A nanobody against a nucleotidyltransferase domain-containing protein from Aquificota

A phenylalanine juts from a helix of this target, a nucleotidyltransferase domain-containing protein from Aquificota. Beside that helix run strands that mix isoleucine and leucine with acidic side chains. The binder is a 121-residue nanobody. All the structures and binding effects described here come from calculation, and none from measurement.

Target sequence: MEIGLDEKTIELLRDFFKEYPKVEKVYLFGSRAKGYYTRGSDIDLLLVAPQMSFSEYLRLYSNLEELDLPYEIDLIKDKELTEEAVEIYSREP

Starting nanobody: QVQLVESGGGLVQAGGSLRLSCTASGYTSGIYLMAWYRQAPGKERELVAAINSDLESAYADSVKGRFTISRDNTKNTVSLQMDSLKPEDTAVYYCNARVLYREELYAEKFWGQGTQVTVSS

Co-folded model of the target and the binder:
């Protein structure tokens, strides 16, 4: 499945999440992951960080939005999604 | 769809208090986060406070200790109690809801129309 992000953007996101030790995995979902239309933001991300507090999550989210990317980002801290979500970052290879 | 109705803005002297309220209607079960943002003239919109469905809350450093966000789950209402107001708190305050449509598998943001808060010296 081709995802709707270029390699440079994916690597920038990976470098960002690497700096947060409590982040275990990040998945892309929504139209960019599945290849069909959604009404959400440009980039929908699922954050798997079970030990991260709500305050830490919001600070991470705020820092993510401060990246100079040409995209709106939704970052959701929730359980893993269906097989149509695409893993873009994992702390443990 | 989610509709957000804000209230509680106004003019207050420095050191005073205001309480903002925002009531959500429509597809409220998918709301995973509600927040207050503000935008002062010539500045970018900034996060003030947020609260999730488990009632955990967080605040911008500039308002911590002075502002309190709370949520009434029975009325789908989020409130922002603003104490010890300063002239630099003057801004339009916006309610924001973040919704996950789990079956359709996408996320969406909804905004209120904004309410003016003016703090005079």
């Amino acid at each position: 499945m081709e995802i709707g992000l270029d390699e440079k953007t994916i690597e920038l996101l990976r470098d960002f999440f690497k700096e947060y030790p409590k982040v275990e995995k990040v998945y892309l979902f929504g139209s960019r992951a599945k290849g069909y239309y959604t009404r959400g933001s440009d980039i929908d991300l699922l954050l798997v960080a079970p030990q991260m507090s709500f305050s830490e999550y919001l600070r991470l989210y705020s820092n993510l939005e401060e990246l100079d990317l040409p995209y709106e980002i939704d970052l959701i801290k929730d359980k893993e999604l269906t097989e149509e979500a695409v893993e873009i970052y994992s702390r443990e290879p | 769809q989610v509709q957000l109705v804000e209230s509680g803005g106004g003019l207050v002297q420095a050191g005073g208090s205001l309480r903002l309220s925002c009531t959500a209607s429509g597809y409220t079960s998918g709301i995973y986060l509600m927040a207050w943002y503000r935008q002062a003239p010539g500045k970018e919109r900034e996060l003030v406070a947020a609260i999730n469905s488990d009632l955990e809350s967080a605040y911008a450093d500039s308002v911590k200790g002075r502002f309190t966000i709370s949520r009434d789950n029975t009325k789908n209402t989020v409130s922002l109690q603003m104490d010890s107001l300063k002239p630099e708190d003057t801004a339009v305050y916006y309610c924001n809801a973040r919704v996950l449509y789990r079956e359709e598998l996408y996320a969406e943001k909804f905004w209120g129309q904004g309410t003016q808060v003016t703090v005079s010296s």

Residues are numbered sequentially along each chain, without an antibody numbering scheme. At the start, the binder's L33 in CDR1 and N52, E56 and A58 in CDR2 surround that phenylalanine, target F54. CDR3 lies across target F29, D74 and I76. Every edit is to the binder, and each mutant is compared with the template, the best design so far.

Mutant 1. I51V, in CDR2, leaves predicted affinity about the same. Isoleucine only grazes target F54, and so does valine, so the missing carbon probably has little to do at the interface. The template stays.

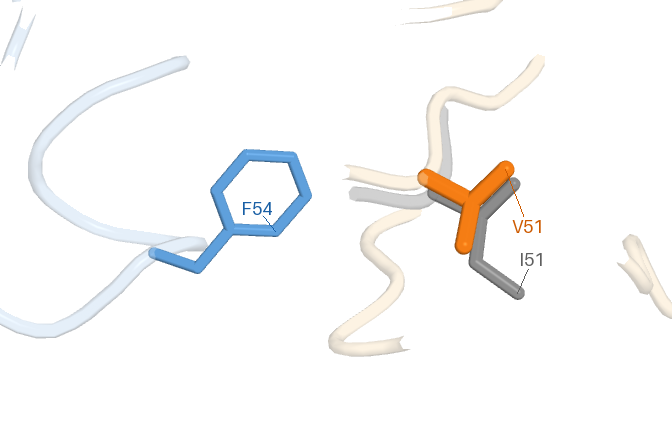
I51V beside target F54, with the old side chain gray, the new one orange and target residues blue. Dashes in these pictures mark polar contacts in a single prediction; the discussion ignores those that don't recur across predictions.

Mutant 2. S57D+R102K+L105F+E108M makes no clear difference to predicted binding and is not kept. In CDR3, K102 drops arginine's salt bridge to target D78, and F105 trades target K34 and L81 for E83. Positions 57 and 108 remain marginal to the interface. That bridge may be dispensable, though effects could be cancelling.

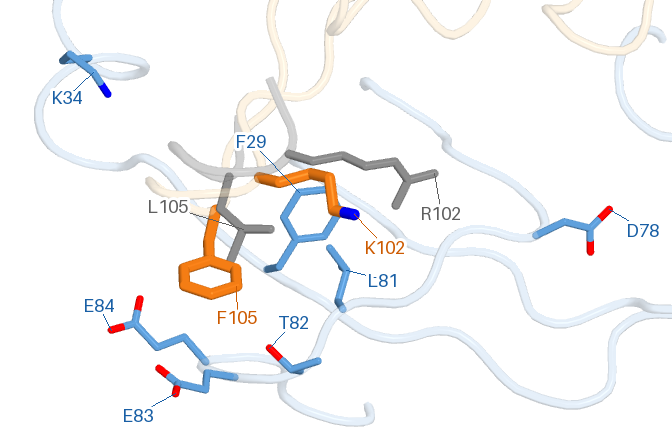
L105F and R102K near target K34, D78, L81 and E83.

Mutant 3. L105E+K109Q, both in CDR3, is predicted to strengthen binding. E105 hydrogen-bonds to target T82 and, backbone to backbone, to G30, despite the like charge of nearby E84. Q109 gives up lysine's salt bridges to target E72 and D74, but packs against the first, hydrogen-bonds to the second and keeps the bond to the I73 backbone. Binder Y37 and A107 gain hydrogen bonds to target E65 and D44, while R102 loses its bridge. Neither edit can be credited alone; both enter the template.

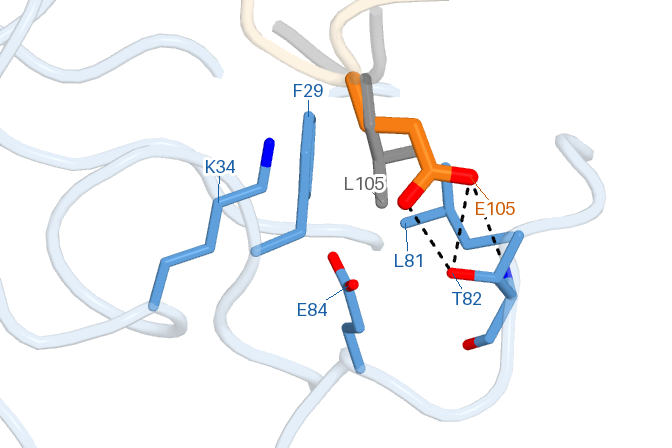
L105E among target K34, L81, T82 and E84.

Mutant 4. With A58G, in CDR2, the calculation shows no real preference. Alanine's methyl rests against target F54, S55 and L58, whereas glycine just brushes F54 and L58. That packing seems to be worth little, and the template is unchanged.

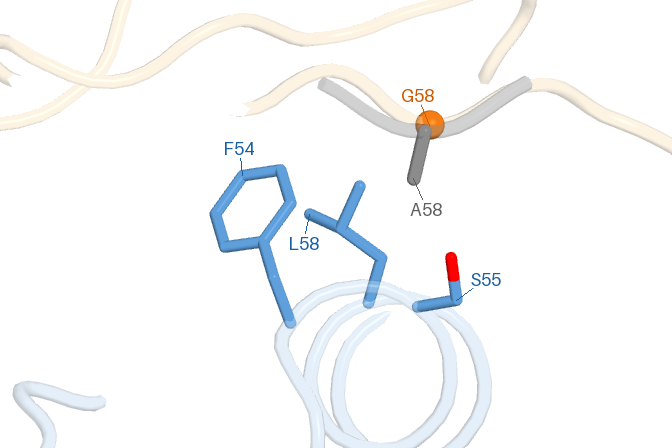
A58G next to target F54, S55 and L58.

Mutant 5. E105L+Y106E is predicted to bind more weakly. L105 keeps the backbone bond to target G30 but loses those to T82. E106 leaves target G40 and forms a salt bridge with K34, yet lands near the acidic D44, which loses its bond to binder A107. Repulsion there may outweigh the new bridge, although the two edits are not separated.

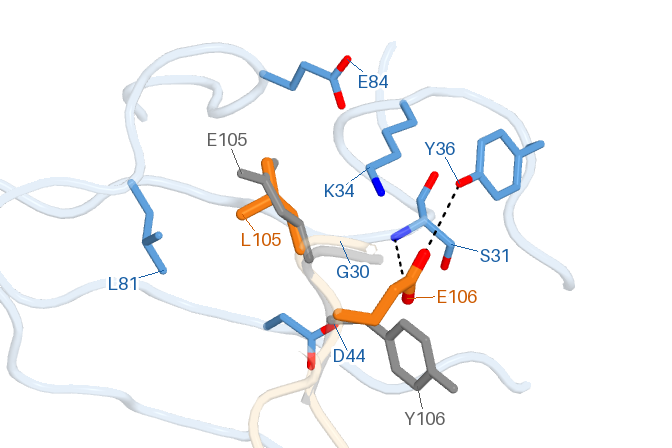
E105L and Y106E near target G30, S31, K34 and D44.

Mutant 6. The calculation strongly disfavors L33P+E104K. Position 104, in CDR3, bonds to target K34 through its backbone with either side chain. P33, however, loses leucine's hold on target F54, and more distant contacts with target E65, I73 and I76 disappear. Proline may distort CDR1, but the charge reversal could also contribute.

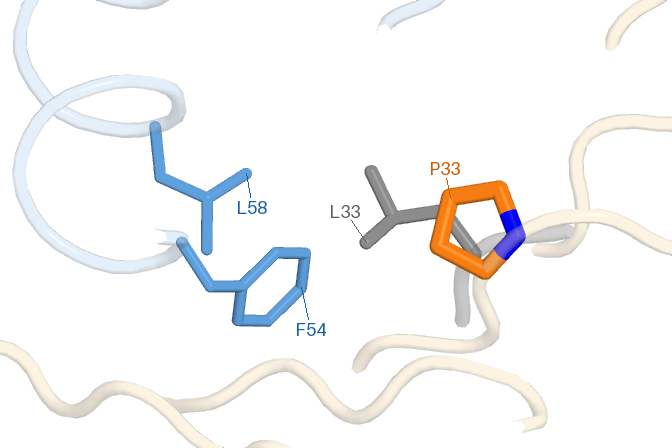
L33P beside target F54 and L58.

Mutant 7. For Y32E+S57T, predicted affinity is lower. Position 57 is still only at the fringe of target F54. In CDR1, the ring of Y32 lies against target I76, and glutamate swaps this for a salt bridge with K79. Binder L100 also leaves I76, suggesting that the ring helps organize a shared hydrophobic patch.

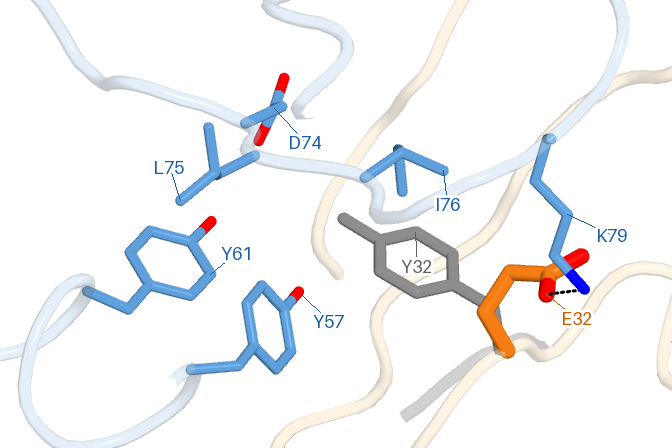
Y32E near target I76 and K79.

Mutant 8. L33G+R98L+Y106K+A107L is heavily disfavored by the calculation. No reliable bound structure emerges, so there are no new contacts to read. In the template, these positions touch target F54, Y61 and E65, G40, and S41, D44 and D74, respectively. With so much altered together, no single edit can be blamed.

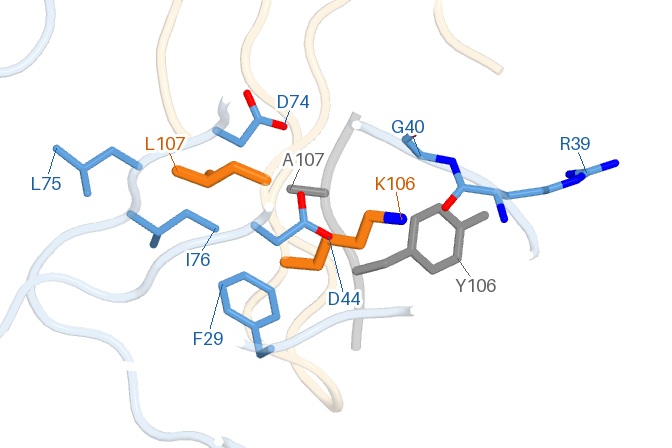
A107L and Y106K, laid onto the template's pose, near target F29, G40, D44 and D74.

Mutant 9. L100V, in CDR3, is predicted to weaken binding. Leucine spans target F29, I76 and K79, while the shorter valine reaches only I76. Hydrophobic character alone seems insufficient here without leucine's shape and reach.

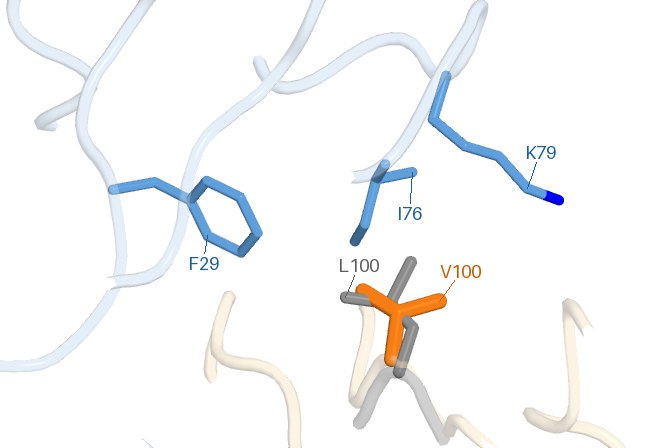
L100V with target F29, I76 and K79.

Mutant 10. Y32R lowers predicted affinity. Arginine finds a salt bridge with target D78, but both it and binder L100 lose contact with I76. Glutamate showed the same pattern, so an ion pair of either sign appears a poor exchange for the ring.

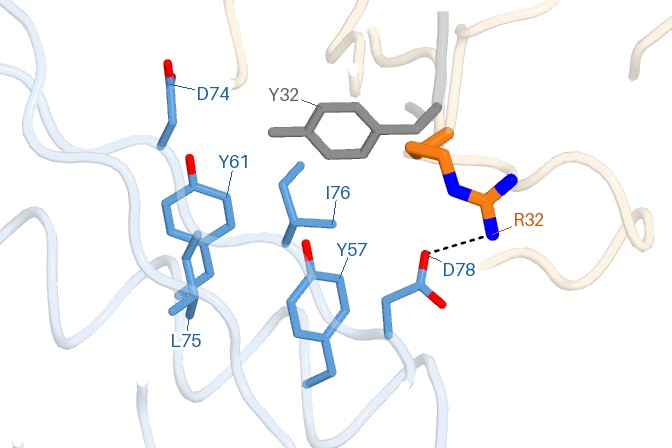
Y32R near target I76 and D78.

Mutant 11. A107S is disfavored by the calculation. Serine hydrogen-bonds to target D44 and D74, but alanine's backbone bonds to target S41 and D44 are gone. The hydroxyl may pull this stretch of CDR3 out of a better backbone fit.

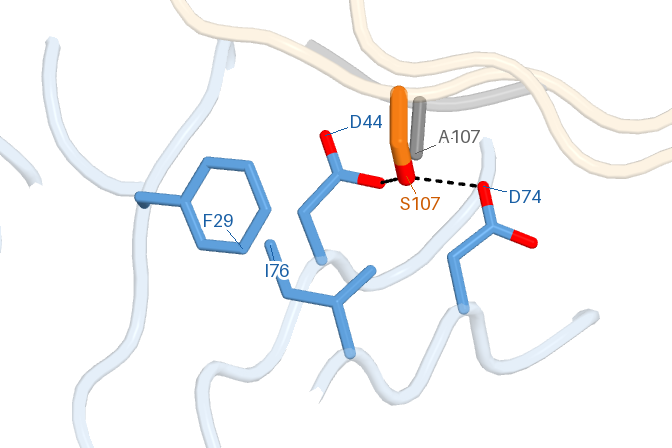
A107S among target F29, D44, D74 and I76.

Mutant 12. N52Y, in CDR2, is predicted to bind far more weakly. Asparagine and tyrosine both sit against target F54, so the contacts do not explain the drop. Crowding by the larger ring is one possibility.

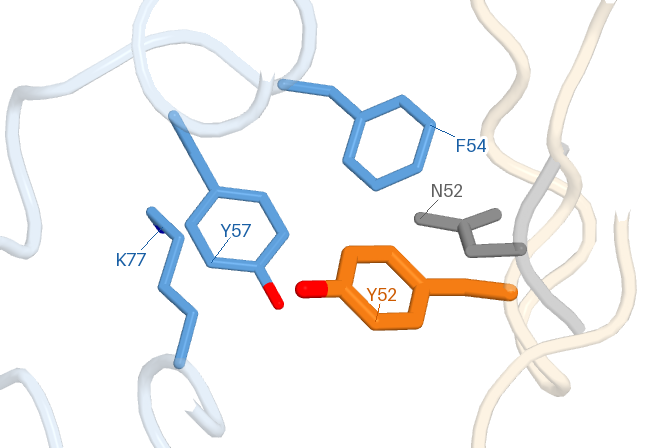
N52Y beside target F54, Y57 and K77.

Mutant 13. R98M, in CDR3, is predicted to bind more tightly. Methionine gives up arginine's hydrogen bond to target Y61 and salt bridge to E65, but still packs against Y61 and now also D74. Binder Q109 takes over the bond to Y61, and Y32 gains one to the backbone of target K77. A flexible nonpolar chain probably fits here without the cost of stripping water from a charge. This mutant becomes the template.

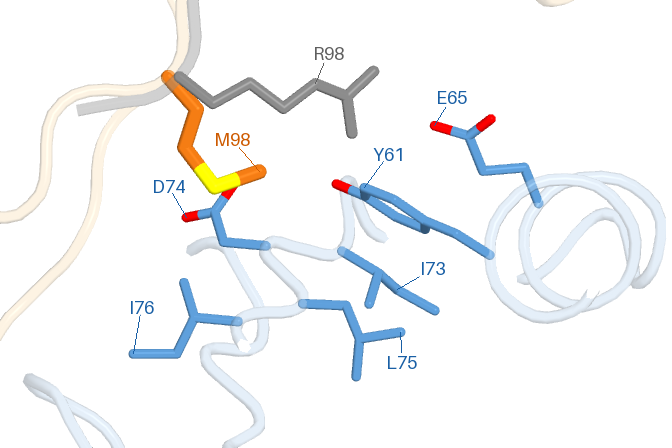
R98M among target Y61, E65, D74 and I76.

Mutant 14. Predicted affinity is much lower for Y32A+E56K+E104D+E105D, and the calculation cannot settle on a bound structure. The edits remove the ring over target I76, reverse a charge beside F54, and shorten two acids near K34 and T82. Losing the ring fits the earlier results at position 32, but its share is unknown.

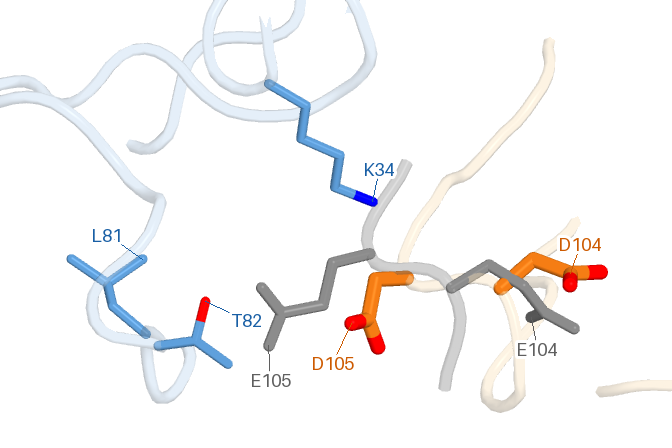
E105D and E104D, laid onto the template's pose, near target K34, L81 and T82.

Mutant 15. The calculation favors A58G+M98L+E105L+E108S. L98 shifts from target Y61 toward I76 while staying against D74. L105 loses the bond to target T82, keeps the backbone bond to G30 and packs against E84. G58 and S108 hardly meet the target, and binder R102 regains its bridge to D78. Better packing at I76 and two fewer acids facing an acidic surface are plausible causes, though neither is isolated. All four edits pass into the template.

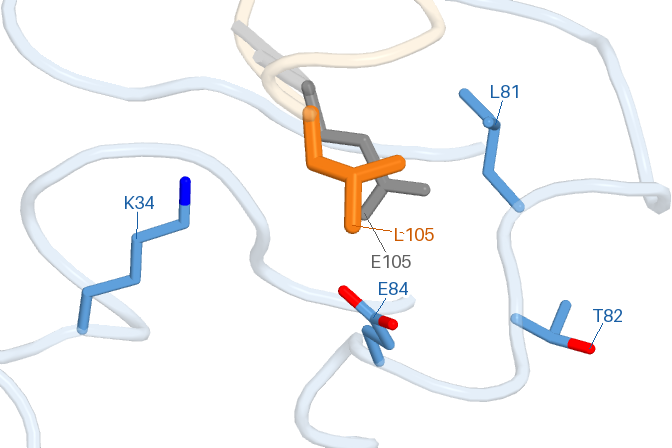
E105L near target K34, L81, T82 and E84.

Mutant 16. S57L+G58T is predicted to weaken binding. L57 stays peripheral, while T58 packs against target F54, S55 and L58 and hydrogen-bonds to S55. Meanwhile binder A50 slips from target L58 to F54, and Y37 loses target E65. The added bulk may shift the whole binder, costing more than it gains locally.

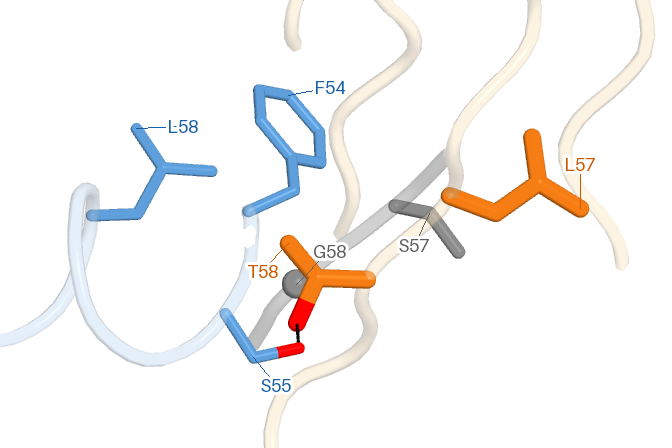
G58T and S57L beside target F54, S55 and L58.

Mutant 17. E56M+L98I+L100I+A107K sharply lowers predicted affinity. M56 still lies against target F54, and I98 trades D74 for Y61. I100 loses target F29 and only skims I76 and L81, echoing valine's poor reach. K107 forms salt bridges with target D44 and D74, but its backbone bond to D44 goes, as do hydrogen bonds from binder Q109 and W111. The new bridges apparently cannot make up for the disturbed CDR3.

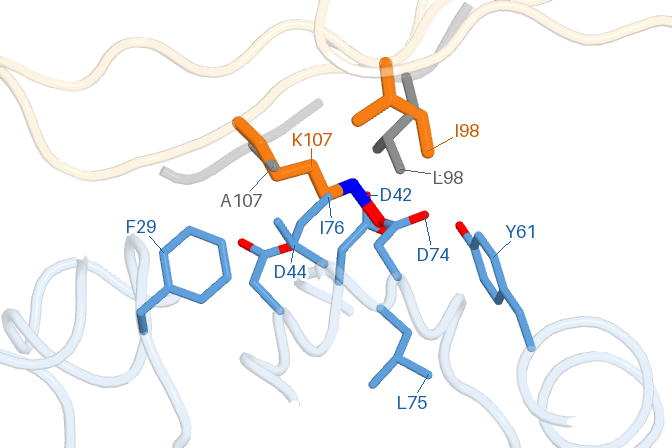
A107K and L98I among target D44, Y61, D74 and I76.

Mutant 18. L98F is strongly disfavored by the calculation. The ring adds target Y61 and L75 to leucine's contacts with D74 and I76. Binder R45 gains a salt bridge to target E72, but W111 loses its bond to E72 and R102 its bridge to D78. A rigid ring may be too bulky for a space that takes methionine or leucine.

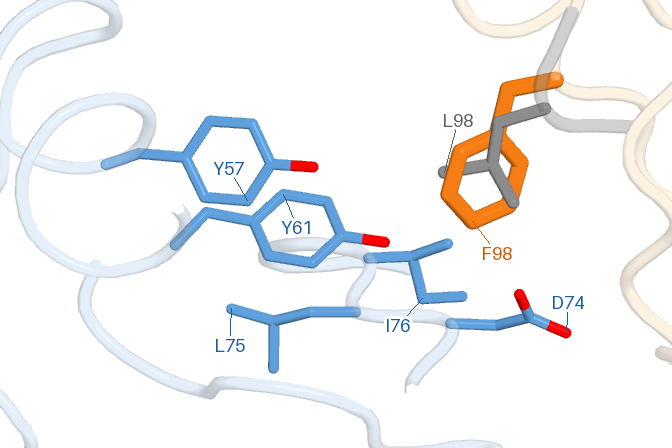
L98F among target Y61, D74, L75 and I76.

Mutant 19. E56L+A107K is predicted to bind much more weakly, and no dependable complex is found. The template's E56 rests on target F54, while A107 fits against F29 and D74 and bonds to D44 through its backbone. Every mutant that enlarges position 107 has fared worse, which points to lysine without clearing E56L.

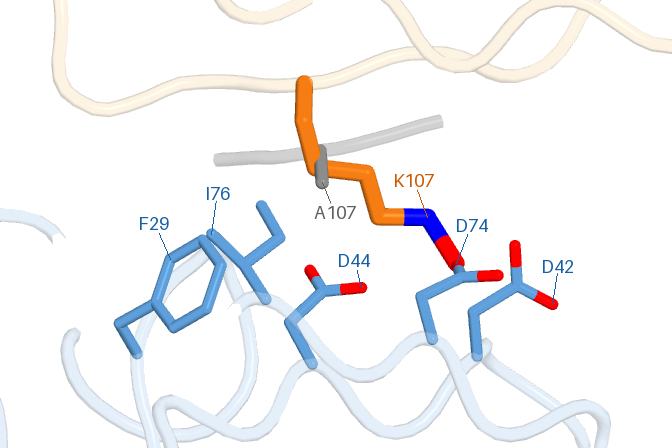
A107K near target F29, D44, D74 and I76.

The best design overall is mutant 15. It differs from the start by A58G+R98L+E108S+K109Q, with position 105 back at its original leucine. Its modelled interface is confident, and its predicted affinity is far higher than the start's.

Final nanobody: QVQLVESGGGLVQAGGSLRLSCTASGYTSGIYLMAWYRQAPGKERELVAAINSDLESGYADSVKGRFTISRDNTKNTVSLQMDSLKPEDTAVYYCNALVLYREELYASQFWGQGTQVTVSS

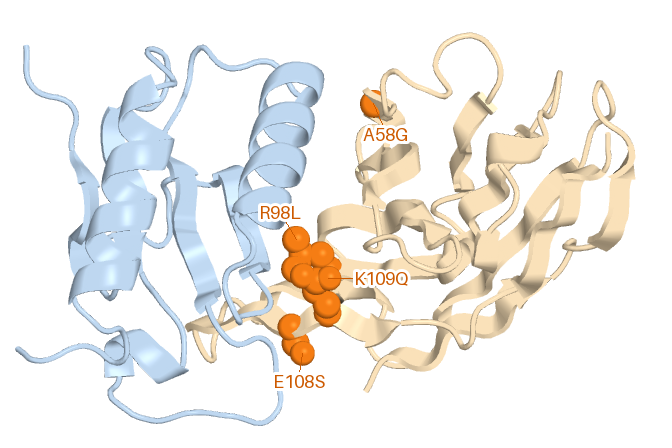
The final complex, with the target pale blue, the binder pale orange and side chains that differ from the start as orange spheres.

The predictions favor a binder that covers target I76 and F29 with well-fitted nonpolar side chains: tyrosine at binder position 32, leucine at 100, and leucine or methionine at 98. Along the acidic strands, they favor alanine at 107, with its backbone bonded to target D44. The best designs also carry glutamine at 109, which hydrogen-bonds to target Y61, I73 and D74. Around target F54, the predictions favor keeping binder N52 and, less certainly, L33 and E56, with alanine or glycine at 58. Positions 51, 105 and 108 appear more forgiving.

The calculation argues against an aromatic ring at 52 or 98, a charge at 32, a side chain branched near the backbone at 100, and anything larger than alanine at 107. Although the target offers many charges, new salt bridges that displace packing or backbone hydrogen bonds repeatedly accompany weaker predicted binding.